# A minibinder for the ferric uptake regulation protein

This site on the ferric uptake regulation protein of Alphaproteobacteria mixes nonpolar side chains with arginines and lysines. A binder has to cover the greasy patches while leaving those positive charges paired or in water.

Target sequence: MQNIQINNEPRINRICIMGMLRRKDIKLTKQRVALASLLFNLPSGHVTAEELHDETKRNELKISLATVYNTLNHFADNGLIKTLQVDNQKTFFDTNTDHHYHYKYKDKLQDIRISDLEIKYNPKSVPEGKKVASIDIVINLRDE

Starting binder, 63 residues: MLNLDIDELSPEEKEIAKKFLKEFFRKYIDPDFVEDVERGEFNDDDLEFLYEVYEEFLKMVYQ

Modelled complex:
Amino acid sequence: MQNIQINNEPRINRICIMGMLRRKDIKLTKQRVALASLLFNLPSGHVTAEELHDETKRNELKISLATVYNTLNHFADNGLIKTLQVDNQKTFFDTNTDHHYHYKYKDKLQDIRISDLEIKYNPKSVPEGKKVASIDIVINLRDE
Amino acid sequence: MLNLDIDELSPEEKEIAKKFLKEFFRKYIDPDFVEDVERGEFNDDDLEFLYEVYEEFLKMVYQ
Repeated sequence: MQNIQINNEPRINRICIMGMLRRKDIKLTKQRVALASLLFNLPSGHVTAEELHDETKRNELKISLATVYNTLNHFADNGLIKTLQVDNQKTFFDTNTDHHYHYKYKDKLQDIRISDLEIKYNPKSVPEGKKVASIDIVINLRDE
Repeated sequence: MLNLDIDELSPEEKEIAKKFLKEFFRKYIDPDFVEDVERGEFNDDDLEFLYEVYEEFLKMVYQ
């Protein structure tokens, strides 16, 4: 039997959501505020456009999948969220923009604790005239 | 107008609420958003949205 919460207050209110958008120079619209509010109040910090679109339907928001996808990419372009390209087949959107890495098991991502991973990186290996924008690591898991 | 029920407001009460909530948004939230809403038809969905944000702001400030 599914548990339905009668009092579903968001963990992050809309005032904070609007502030987050403005700090990233994202012009406020009702759709953007609604999508960001859903996104940042999901229990998982990793979502596909299809999963967020399903959440819009559960919340009776009339927002197309195309609009969800375009909005998520706009959020990522402005640095509100990150995109992760896993296996060149699926794009995930990650609300944790601090530099971190992921375990992947099937279609699920899980953050790796910073203490669980040691990475050696030589800054002098960067080609002249370039700087590192990001380092992305995905550790693929499977059943034993 | 602290406790609004949009469905129970008269047209005159809605106009008062619209004016108050737009000025609240201009001063404390985002004046560009108000201009966008004013360029479109300001409907009951817009009024409800502004009011919900206003209530959330009050909770943040006074609690």

All structures and effects on binding here are computed estimates, not measurements.

At the start, binder residues F33, F49, V53, F57 and M60 lie against a surface that includes target I15, M18 and L28. Binder D36 pairs with target K27, D46 with target K30, and E52 and E56 with target R14. Each variant edits the working design, the best binder so far.

## The charged rim and its neighbours

The prediction places R39K, E52Y and K59R below the working design. Y52 cannot keep the salt bridge to target R14, while K39 retains a positive charge at a position near target K27. The variant has no reliable pose, so its new contacts are unknown.

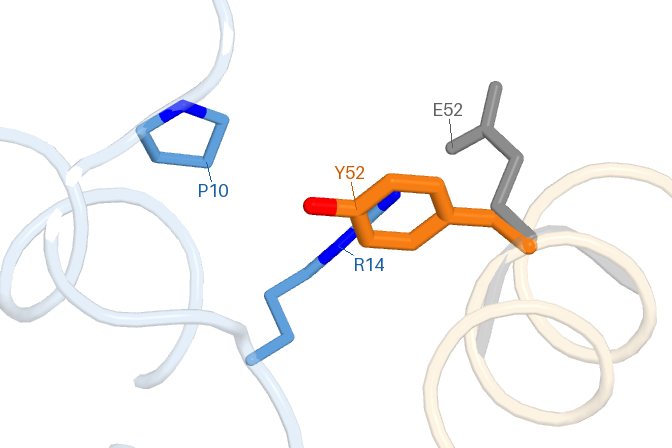
E52Y near target P10 and R14, overlaid on the earlier pose, with the old side chain gray, the new one orange and target residues blue. These views use one predicted model apiece and draw its polar contacts as dashes; the text follows the consensus of the predictions, so the two can differ.

On this prediction, F33I, D46E and E52F would weaken binding. Isoleucine offers less surface than the ring lying across target L28, T29 and K30, and F52 removes a charge partner for target R14. E46 stays acidic, but no dependable pose shows whether it still reaches target K30.

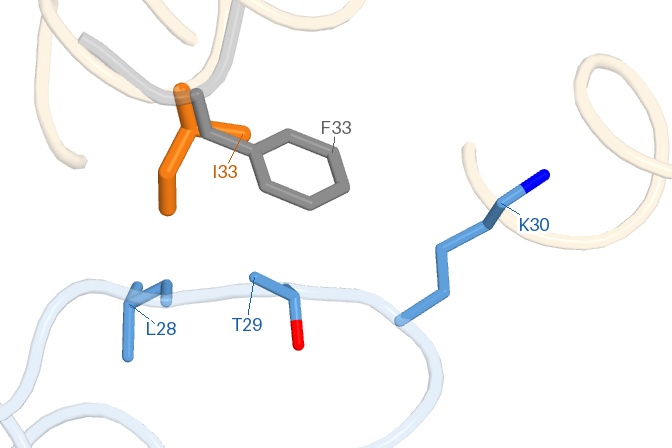
F33I near target L28, T29 and K30, overlaid on the earlier pose.

Once F25Y, D46Y and E56I are made, the modelled interaction is undermined and the pose becomes uncertain. Binder F25 only grazes target M18, so the lost acids are likelier causes. D46 pairs with target K30, and E56 engages both the charge and the backbone of target R14.

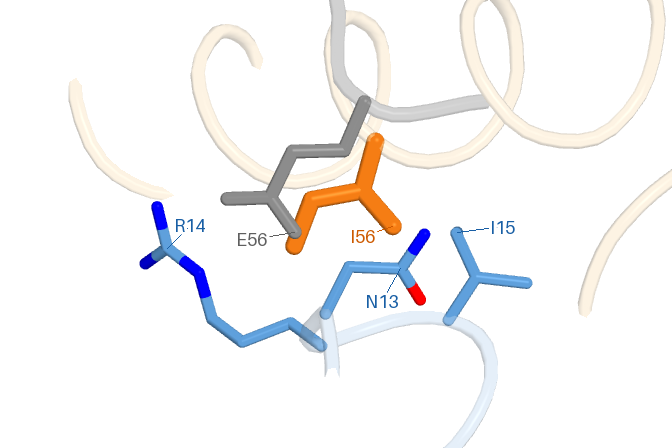
E56I near target N13, R14 and I15, overlaid on the earlier pose.

## The nonpolar face and the loop after helix 1

After V53A and M60H, predicted affinity is lower, with no convincing pose. Alanine shortens the side chain resting on target M18, and histidine brings a polar ring to the position beside target I15. Either could thin the hydrophobic cover.

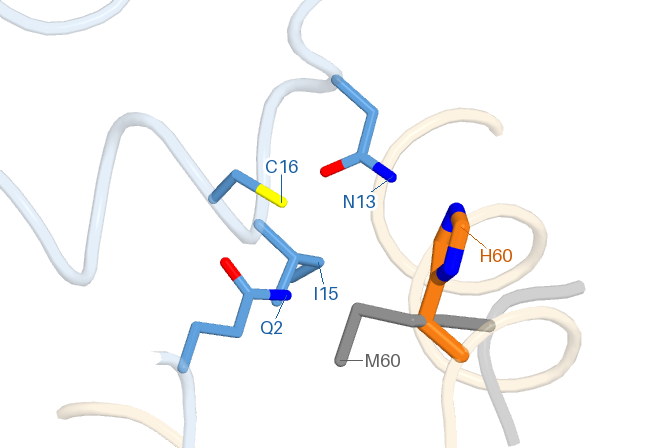
M60H with target Q2, N13, I15 and C16.

The D30V and R39Y variant shows reduced binding in the model and no settled placement. Removing a positive charge near target K27 should ease repulsion, yet the pair loses. Binder D30 touches target L28 from a loop, whose shape may suit aspartate better than branched valine.

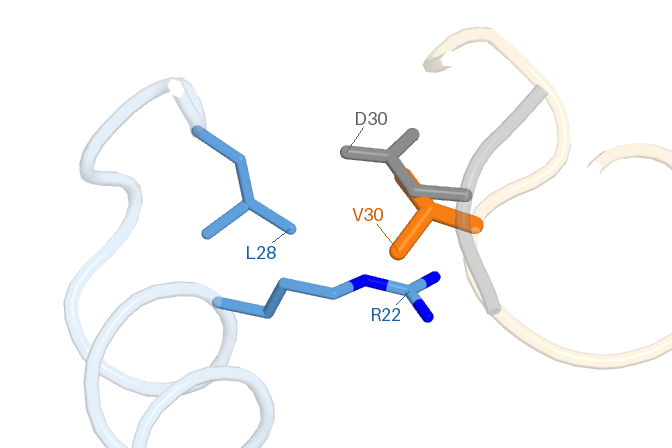
D30V near target R22 and L28, overlaid on the earlier pose.

The prediction ranks F25Y, I29V and F57Y below the working design. The edits add hydroxyls near target M18 and I15 and shorten binder I29, whose backbone hydrogen-bonds to target R22. Valine keeps that backbone, and without a trustworthy pose the contacts do not explain the loss.

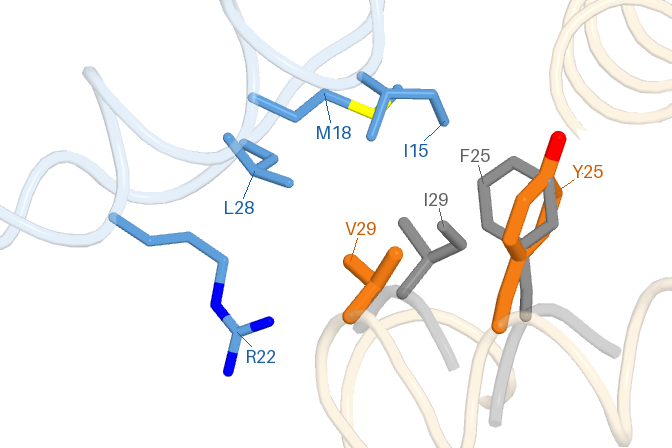
I29V and F25Y near target I15, M18, R22 and L28, overlaid on the earlier pose.

## The partners of target K30, R14 and K27

F25E, R39L and D46A are expected to make binding weaker, and the pose is unresolved. A46 gives up the salt bridge to target K30, while E25 puts a charge near nonpolar target M18. Any relief from removing binder R39 appears insufficient.

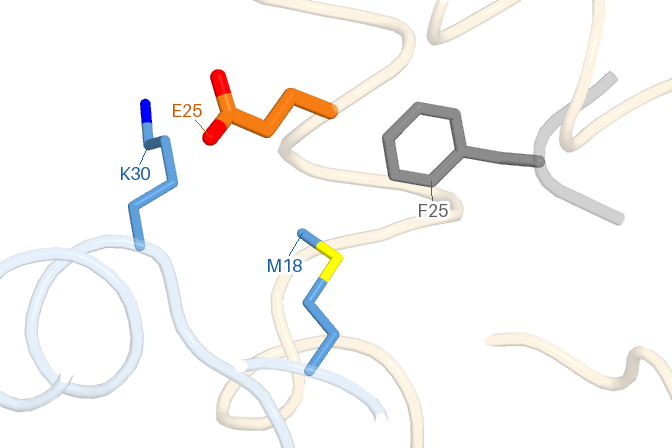
F25E near target M18 and K30, overlaid on the earlier pose.

With F33D, D46W and E52D, the computed interaction suffers and no clear pose emerges. The ring on target L28 and the acid facing target K30 both go, while D52 has less reach toward target R14. Adding an acid and an aromatic elsewhere does not seem to compensate.

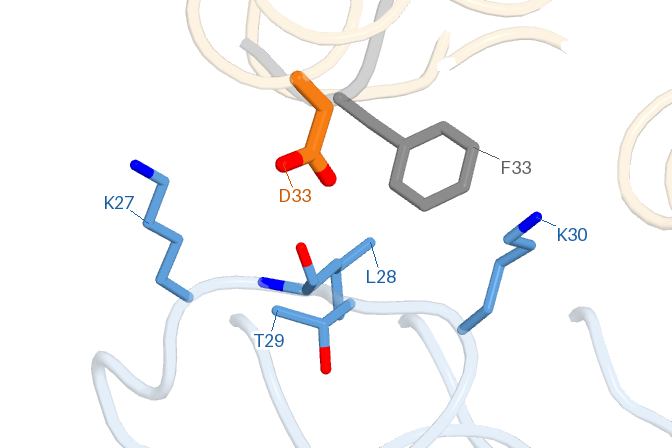
F33D near target K27, L28, T29 and K30, overlaid on the earlier pose.

Predicted affinity falls after I29V and E52P, and the placement is doubtful. Proline removes a salt bridge to target R14 and probably distorts binder helix 3, since it lacks a backbone NH. I29V again comes with other changes, so its own effect is unknown.

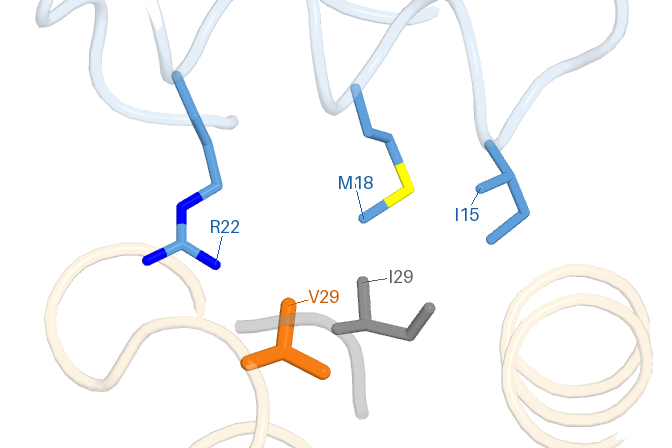
I29V with target I15, M18 and R22.

The variant with I29D, D36Q and E52F binds less well in the model and finds no firm pose. Q36 and F52 remove salt bridges to target K27 and R14. D29 adds an acid near target R22, but the original bond there uses the binder's backbone and needs no charge.

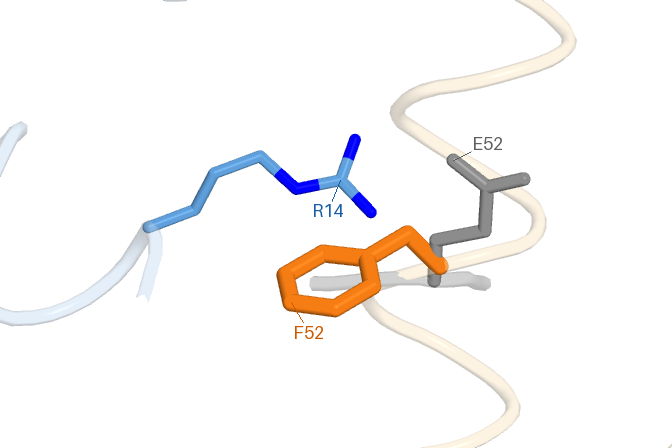
E52F near target R14, overlaid on the earlier pose.

## Around target I15 and M18

The model puts D30F, F57Q and M60N below the working design, with no assured pose. Both side chains covering target I15 become polar amides, which plausibly pack less well there. F30 also adds bulk to the loop beside target L28.

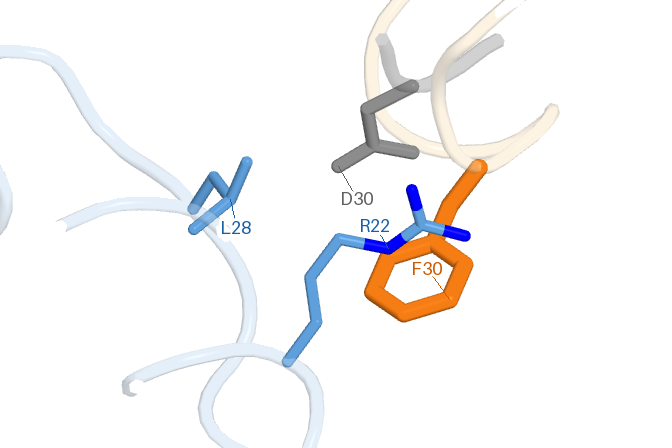
D30F near target R22 and L28, overlaid on the earlier pose.

On this prediction, V53I and F57W would strengthen binding. I53 keeps valine's contact with target M18 and also reaches target R14, while W57 holds target I15 with a larger ring. Binder D30 now touches target R22 as well. Fuller nonpolar packing is a likely reason, though neither edit is tested alone. Both enter the working design.

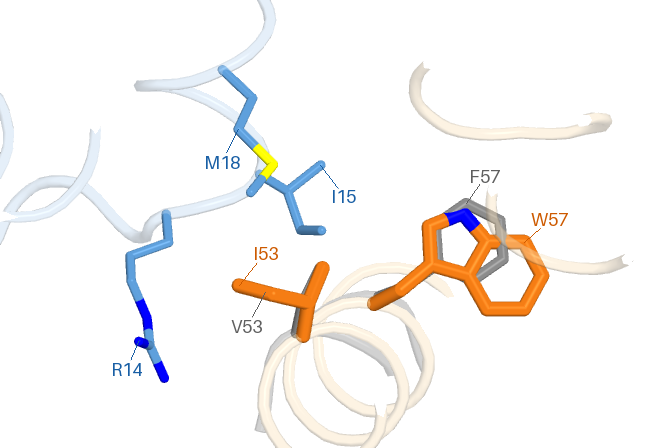
V53I and F57W with target R14, I15 and M18.

## Around target R22 and L28

Once D30Q, F33E and D36E are made, the modelled interaction is severely undermined and the pose is no longer credible. E33 replaces the ring over target L28, T29 and K30 with a charge, suggesting that packing matters more here than extra acidity. The longer Q30 and E36 may also disturb contacts with target R22 and K27.

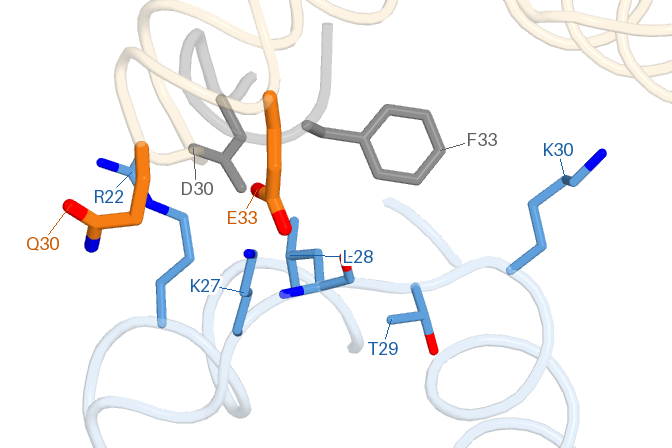
F33E and D30Q near target R22, K27, L28, T29 and K30, overlaid on the earlier pose.

After I29M and D45Y, expected affinity is far lower, with no reliable placement. Methionine could keep the backbone bond to target R22, and binder D45 only brushes target K30. The old contacts do not account for so large a drop.

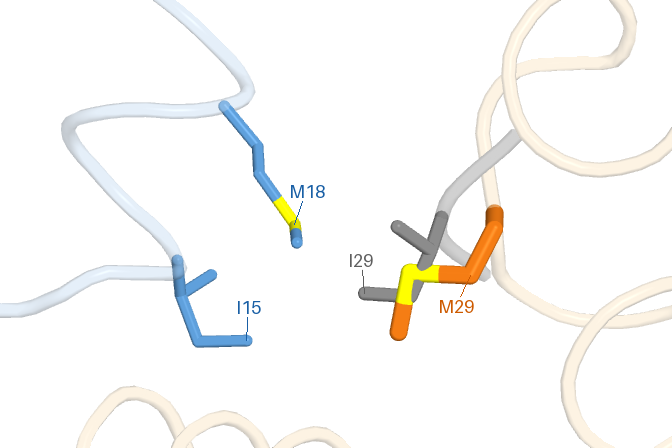
I29M near target I15 and M18, overlaid on the earlier pose.

## Helix 3 and positions off the interface

The F49W, L50M and E55L variant shows greatly improved binding in the model. Binder F49 lies on target M18 and K30, whereas W49 keeps K30 and trades M18 for target V33. Binder I29 picks up target M18, and binder F33 loses target T29. Positions 50 and 55 make no lasting target contact before or after. The larger ring is thus the most direct explanation, but the others could help by shaping the binder. All three are carried forward.

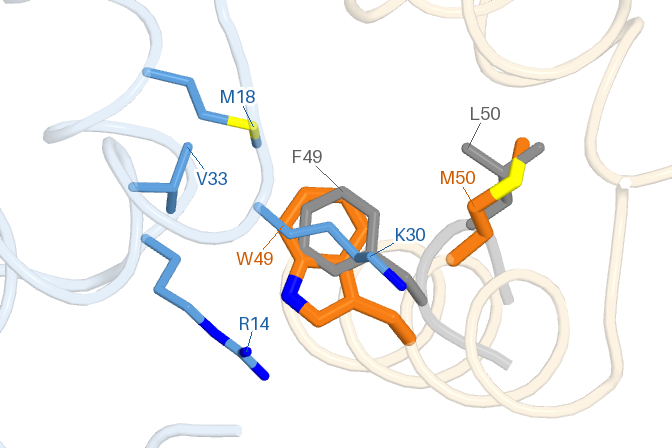
F49W and L50M with target R14, M18, K30 and V33.

The prediction places I16E, E41G and W57Y above the working design. Y57 rests on target I15 as tryptophan does, and binder positions 16 and 41 have no steady target contact in either form. The contacts leave the gain unexplained. Tyrosine at 57 also appears in an earlier losing variant, so its merit depends on context or is masked by the accompanying edits. All three are kept.

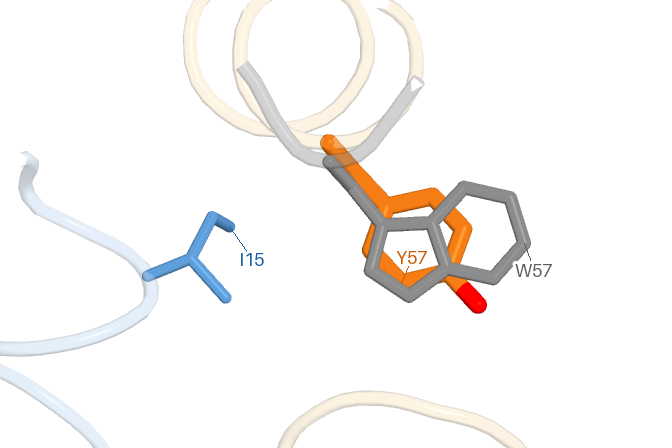
W57Y with target I15.

## The complete interface

This last variant is the best overall, with a confidently modelled interface and a predicted standing far above the start. Its net edits are I16E, E41G, F49W, L50M, V53I, E55L and F57Y.

Final sequence: MLNLDIDELSPEEKEEAKKFLKEFFRKYIDPDFVEDVERGGFNDDDLEWMYEIYLEYLKMVYQ

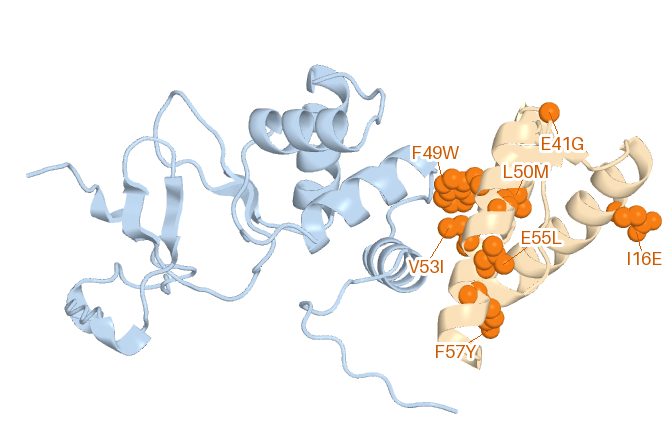
The final complex, with the target pale blue, the binder pale orange and side chains that differ from the start as orange spheres.

## What this target wants

The predictions favor substantial nonpolar side chains flanked by acids. On the binder, that means W49 against target K30 and V33, I53 against target R14 and M18, an aromatic at 57 with M60 over target I15, and F33 across target L28 and K30. Binder I29 covers target M18 and offers its backbone to target R22, beside binder D30.

They also favor keeping binder D36 for target K27, D46 for target K30, and E52 and E56 for target R14. Avoid trading these acids for hydrophobic residues, shrinking the packing residues or replacing them with charges or amides, and putting proline in helix 3. Every variant altering binder I29 or D30 loses, so both merit caution. Because edits always come in groups, these preferences are inferences from combinations.